Scientist: The target is a DUF4258 domain-containing protein from Pseudomonadota.

Target sequence: MNMTSHARTRQSQRAVPPLIVDWLDRYGTREADGRGAEIVYFNKQSKRTLERDAGKRVVDLLGQYFDAYLVVEDEKVITVGHRYKRVRRA

Starting minibinder: NAEKILEKFKKLVQEHKFELDDLKSLLKELIKFIKKALKKKGNYSPRQKKMAKFLTEFMDKAEEEMDEFNPKDLKEVIMFAIDYFLEILNQ

Co-folded model of the target and the binder:
Amino acid sequence: MNMTSHARTRQSQRAVPPLIVDWLDRYGTREADGRGAEIVYFNKQSKRTLERDAGKRVVDLLGQYFDAYLVVEDEKVITVGHRYKRVRRA
Amino acid sequence: NAEKILEKFKKLVQEHKFELDDLKSLLKELIKFIKKALKKKGNYSPRQKKMAKFLTEFMDKAEEEMDEFNPKDLKEVIMFAIDYFLEILNQ
Repeated sequence: MNMTSHARTRQSQRAVPPLIVDWLDRYGTREADGRGAEIVYFNKQSKRTLERDAGKRVVDLLGQYFDAYLVVEDEKVITVGHRYKRVRRA
Repeated sequence: NAEKILEKFKKLVQEHKFELDDLKSLLKELIKFIKKALKKKGNYSPRQKKMAKFLTEFMDKAEEEMDEFNPKDLKEVIMFAIDYFLEILNQ
């Protein structure tokens, strides 16, 4: 019976952990969306700073979350999501 | 008193030379210790529970990949796991 594997997959869906939201808030790059909100996301500089502070191996182990983003409006997080469609780095 | 034990463990890992295989063994024992401490009954808030789930998943992934780690990697992972567990306790 495959219930255990399927249940684990469902439970391990890529919710954005609290640590990653905190890291986006502290290290993320912000861009205005033109409608009064900001998109907060990780770029190369964000990751370099994180590697310095938390360690490269730790950042590498959490690589699945670096397509995460926040939408912030009036200093409130409105949405937390993944950019998804990550690509292989060359 | 898990906090005192882990603070001493951090100092040992930072201050002593350990061979690669010793660091791997230490990481495995640390993971067992933290998982046991996280299972202890207590009044964990919903946020602490989410943090604990994340830490458990992080440690599981680290254990799966540890054969690829050099000593610096092992120390970084050990230090992060301890610091994050201590953060959970201080929420």

Colleague: All structures and binding outcomes here are computed predictions, and none comes from an assay.

Scientist: Binder K61, in helix 3, rests against target L61 and hydrogen-bonds to its backbone. If K61->L is the only difference, does binding stay the same?

Colleague: No, predicted binding falls sharply, and no reliable pose emerges. Leucine's side chain cannot donate that hydrogen bond, which may explain it. The starting design remains the baseline.

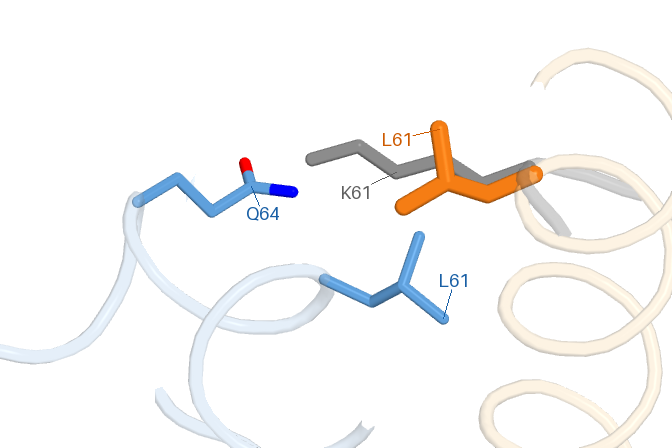
K61->L overlaid on the baseline pose near target L61 and Q64, with the old side chain gray, the new one orange and target residues blue. Throughout, dashed lines are the polar contacts of just the one model drawn; a bond that most other predictions lack is treated as absent in the text.

Scientist: Binder E65 grazes target L61, while E76, in helix 4, lies against target G55 and hydrogen-bonds to the backbone of K56 and R57. Any benefit from E65->A with E76->R?

Colleague: None, the pair is a major predicted liability, leaving the pose uncertain. Arginine may be repelled by target K56 and R57, though either substitution could be responsible.

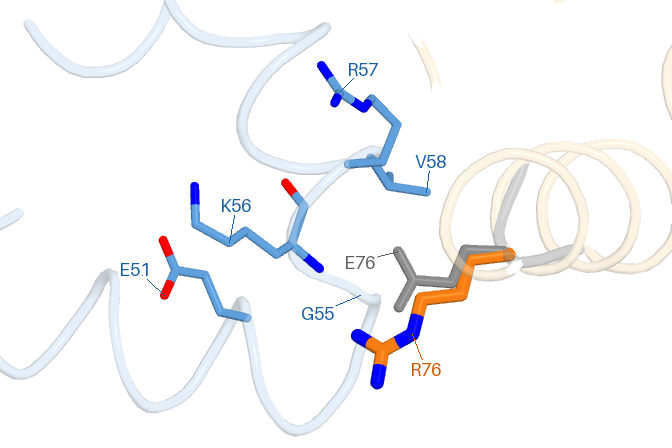
E76->R overlaid on the baseline pose near target G55, K56 and R57.

Scientist: Does E76->D, shortening that same backbone-bonding side chain, impair binding?

Colleague: No, it improves predicted binding and becomes the baseline. Aspartate keeps the contact with target G55 but loses the hydrogen bonds. The contacts don't explain the gain, though a short acid may suit this positively charged stretch.

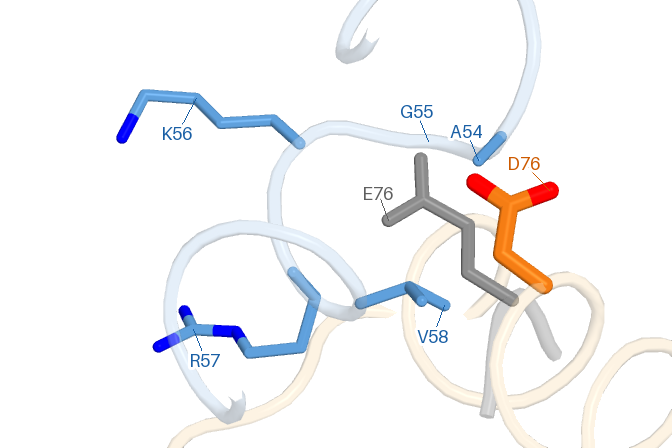
E76->D beside target G55, K56 and R57.

Scientist: Binder L86, in helix 4, has no lasting contact with the target. Is the L86->V mutant a better binder than the baseline?

Colleague: No, it is predicted to be far poorer, with no dependable pose. Interface contacts offer no explanation. Valine is smaller and less suited to helices, so it may unsettle the binder's fold.

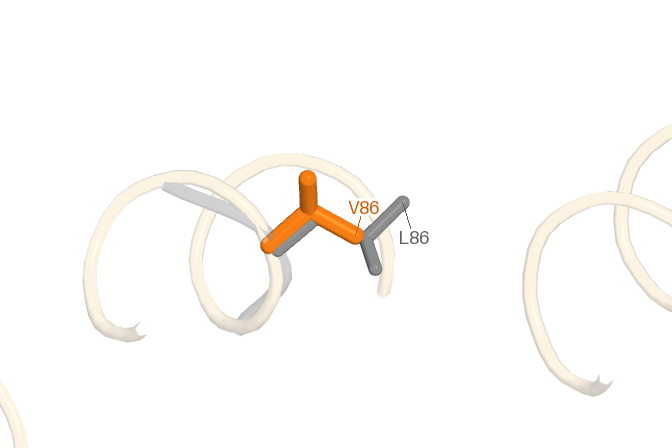
L86->V overlaid on the baseline pose, with no target residue close enough to draw.

Scientist: Neither binder E19, in a loop, nor K50, in helix 3, touches the target consistently. Would E19->S with K50->E improve our hit?

Colleague: Yes, a predicted improvement, and both enter the baseline. S19 still makes no regular contact, while E50 hydrogen-bonds to target Q11 and sits against P18. That makes E50 the likelier contributor, but neither substitution is tested alone.

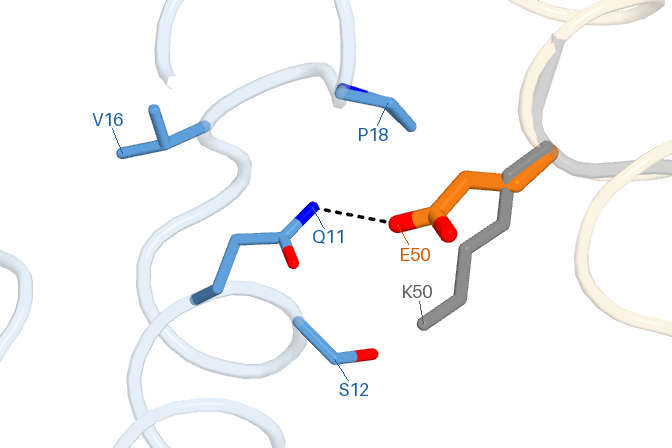
K50->E near target Q11 and P18, with the old binder overlaid on the new pose.

Scientist: Binder R47, in helix 3, lies near target R8, another positive charge. With only R47->L, does binding stay the same?

Colleague: Yes, predicted binding is about the same, so the baseline stands. Leucine removes the like-charge pairing and leans on target P18, but apparently that is too little to matter here.

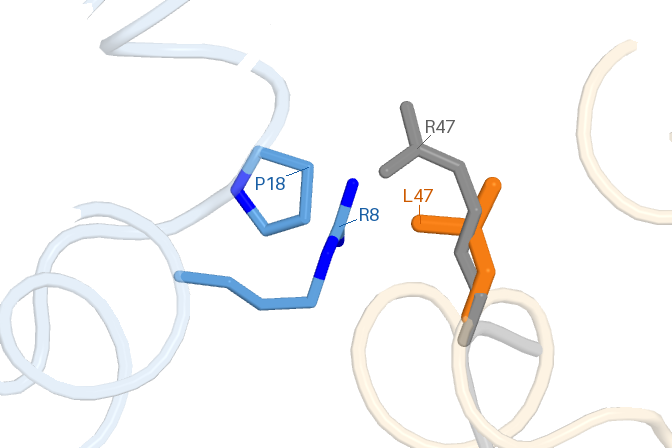
R47->L near target R8 and P18.

Scientist: Binder A62, in helix 3, just brushes target L61, and D76 lies against target G55. Any benefit from A62->V with D76->Q?

Colleague: None, they carry a heavy predicted cost. V62 still only brushes target L61, while Q76 keeps G55 and restores the backbone hydrogen bonds to K56 and R57. Binder R47 gains a salt bridge to target D22, and E50 loses its bond to Q11. Losing the charge at 76 or crowding position 62 could outweigh the added bonds.

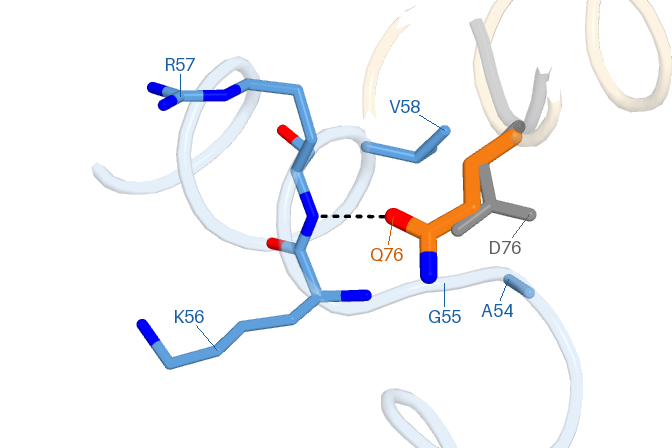
D76->Q beside target G55, K56 and R57.

Scientist: Binder F54, in helix 3, nestles among target P17, L19, L62 and Y65, and R47 is still near target R8. Does F54->L with R47->L impair binding?

Colleague: No, predicted binding improves, and both join the baseline. L54 keeps all four partners and L47 meets target P18. Binder E57 now lies against target Y65 and hydrogen-bonds to it and Q64, while E50 loses its bond to Q11. Since R47->L alone is neutral, F54->L probably drives the gain, possibly together with L47. The smaller side chain may let helix 3 settle more snugly.

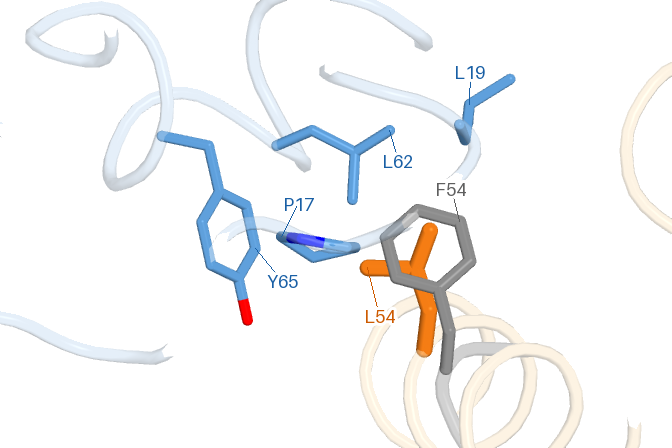
F54->L among target P17, L19, L62 and Y65.

Scientist: Binder M51, in helix 3, skims target P18, and F80, in helix 4, covers target L19, W23 and V58. Do M51->E and F80->W make a better binder?

Colleague: No, a far poorer one in the prediction, without a credible pose. Tryptophan may be too large for that hydrophobic patch, or glutamate may be unwelcome beside the nonpolar proline.

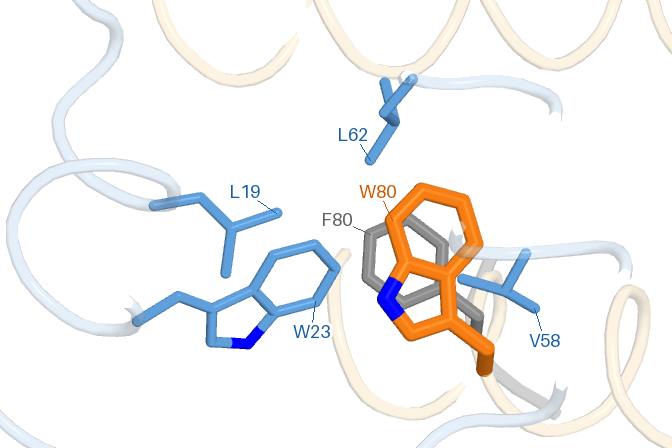
F80->W overlaid on the baseline pose near target L19, W23 and V58.

Scientist: Binder L12, in helix 1, and E87, in helix 4, both lack sustained target contacts. Would L12->K with E87->K improve our hit?

Colleague: No, it is a predicted lateral move, and neither is kept. K12 stays clear of the target. K87 forms a salt bridge with target D22 but also approaches R26, so attraction and repulsion may cancel.

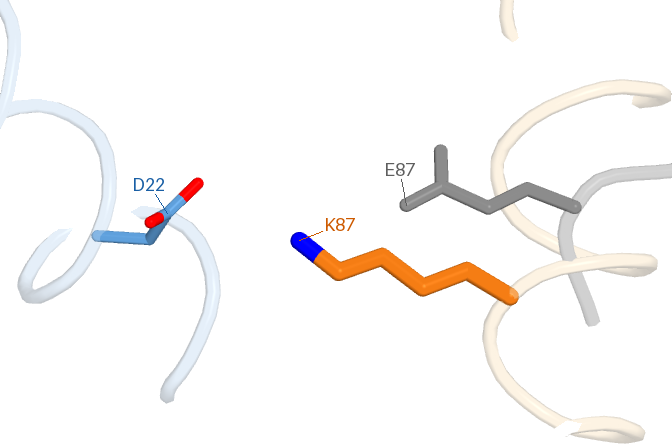
E87->K beside target D22.

Scientist: Binder L47 rests on target P18, and F58, in helix 3, presses against target V58, L61 and L62. With L47->V and F58->W, does binding stay the same?

Colleague: No, predicted binding drops steeply and the pose becomes unreliable. Position 47 accepts both arginine and leucine, so I suspect tryptophan overfills the site at 58, though valine could also weaken the helix.

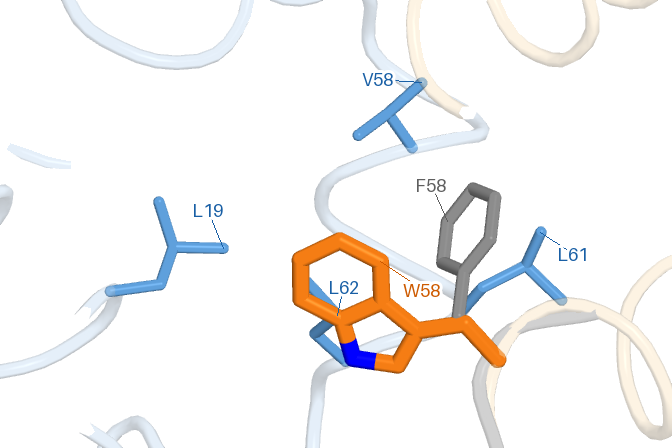
F58->W overlaid on the baseline pose near target V58, L61 and L62.

Scientist: Binder E65 is at the fringe of target L61, and D76 touches target G55. Any benefit from E65->I with D76->S?

Colleague: None, the predicted loss is large, with no trustworthy pose. Both substitutions remove negative charge near the target's basic K56 and R57, which may be the cost.

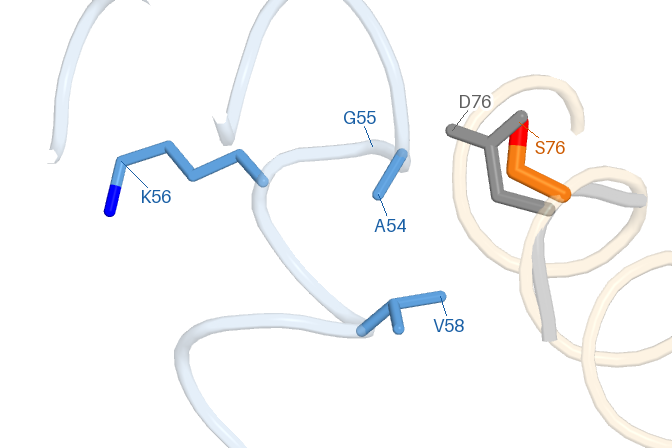
D76->S overlaid on the baseline pose near target G55 and K56.

Scientist: In helix 4, binder D73 and V77 both lie against target R57, and D73 forms a salt bridge with it. Does D73->Q with V77->W impair binding?

Colleague: Yes, predicted binding is badly impaired, and no convincing pose remains. Neutral glutamine cannot make the salt bridge, and tryptophan may crowd the arginine. Either could suffice.

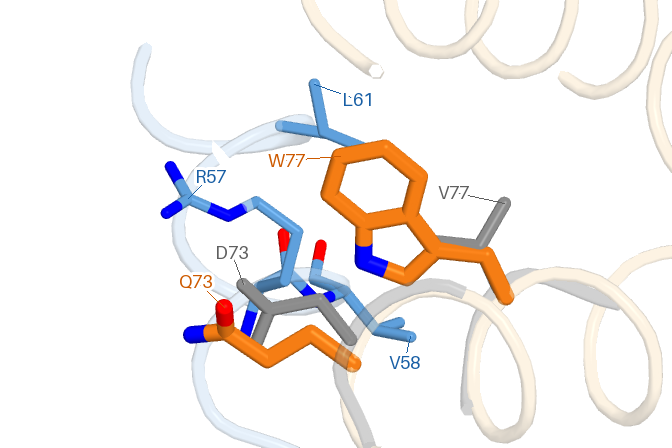
D73->Q and V77->W overlaid on the baseline pose near target R57, V58 and L61.

Scientist: Binder E57 hydrogen-bonds to target Q64 and Y65 and lies along the tyrosine, while A62 grazes target L61. Is the mutant with E57->D and A62->G a better binder?

Colleague: No, it is predicted to be much poorer, and its placement is uncertain. Aspartate has less reach, and both new residues form helices less readily, so helix 3 may loosen.

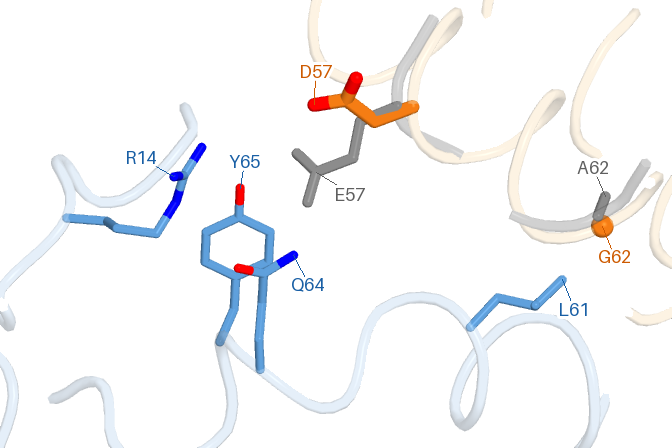
E57->D and A62->G overlaid on the baseline pose near target L61, Q64 and Y65.

Scientist: Binder F58 sits on target V58, L61 and L62. Would swapping the baseline for F58->Y improve our hit?

Colleague: No, it is a large predicted setback. Tyrosine touches the same three residues, but binder E57 no longer lies against target Y65. The added hydroxyl probably fits poorly among these hydrophobic side chains.

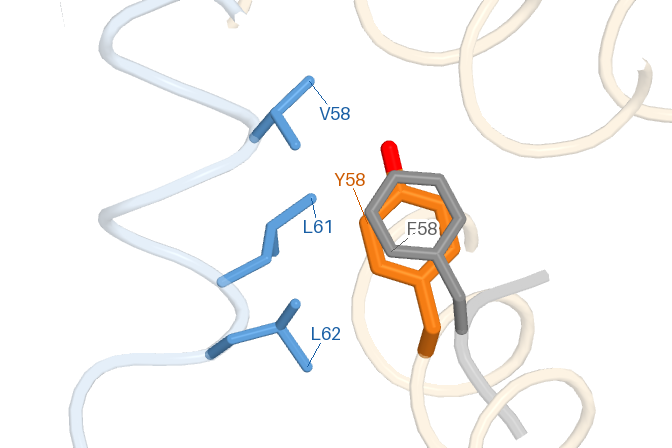
F58->Y against target V58, L61 and L62.

Scientist: Binder E65 makes glancing contact with target L61, and V77 leans on target R57. With E65->M and V77->E, does binding stay the same?

Colleague: No, predicted binding decreases greatly, with no well-defined pose. Glutamate might seem a natural partner for arginine, but position 77 may need nonpolar packing instead. Losing E65 could equally be the cause.

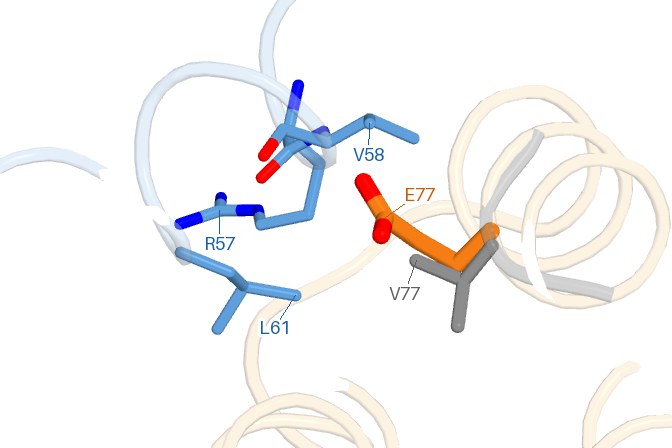
V77->E overlaid on the baseline pose near target R57, V58 and L61.

Scientist: Binder E57 still bonds to target Q64 and Y65. Any benefit from E57->V?

Colleague: No predicted benefit or harm, so the baseline stays. Valine only skims those two residues. Binder L54 gains contact with target I20, and F80 with L62, while D76 leaves G55. The hydrogen bonds therefore seem dispensable, perhaps offset by packing, which suggests lost reach alone doesn't explain the result for E57->D with A62->G.

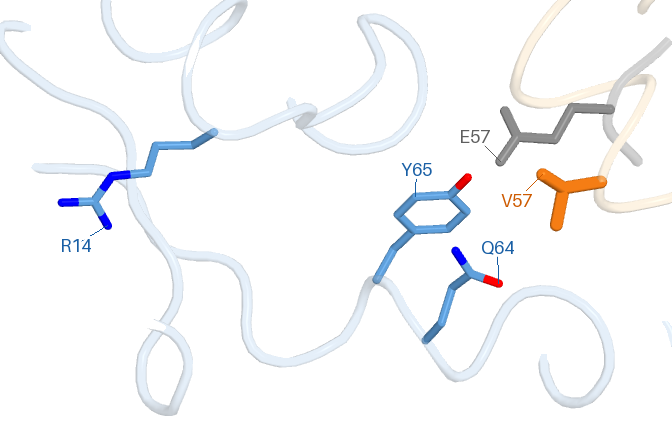
E57->V near target Q64 and Y65.

Scientist: Which design comes out best?

Colleague: The one carrying E19->S, R47->L, K50->E, F54->L and E76->D. It has a confidently modelled interface and is predicted to bind far better than the start.

Final sequence: NAEKILEKFKKLVQEHKFSLDDLKSLLKELIKFIKKALKKKGNYSPLQKEMAKLLTEFMDKAEEEMDEFNPKDLKDVIMFAIDYFLEILNQ

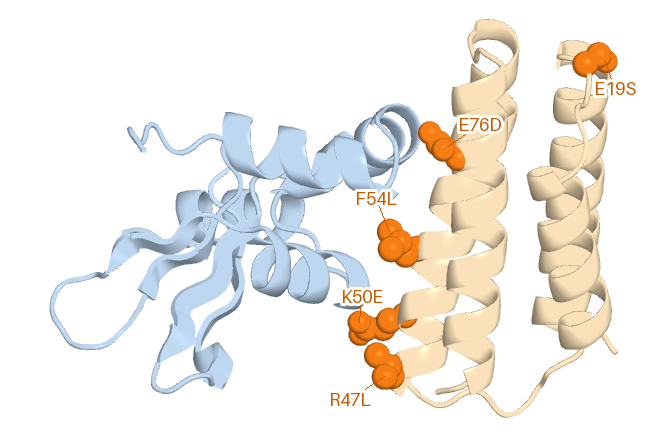
The final complex, with the target pale blue, the binder pale orange and side chains that differ from the start as orange spheres.

Scientist: What does this target want from a binder?

Colleague: The predictions favor closely fitted hydrophobic side chains from helices 3 and 4. Binder L54, F58, F80 and Y84 together cover the patch formed by target P17, L19, W23, V58, L61, L62 and Y65. Leucine appears to suit 54, and phenylalanine suits 58 and 80. Binder L47 and E50 flank target P18, while K61 and the loop residue F69 meet target L61.

Around target G55 to R57, the predictions favor short acids, with binder D73 forming the salt bridge and D76 preferred to glutamate, alongside the compact, nonpolar V77. Position 57 accepts glutamate or valine, and extra hydrogen bonds or salt bridges don't reliably help.

They argue against tyrosine at binder position 58, leucine at 61 and valine at 86, even though 86 lies off the interface. More tentatively, because the evidence comes from paired substitutions, avoid tryptophan at 58, 77 or 80, replacing A62, and removing the acids at 65, 73 or 76.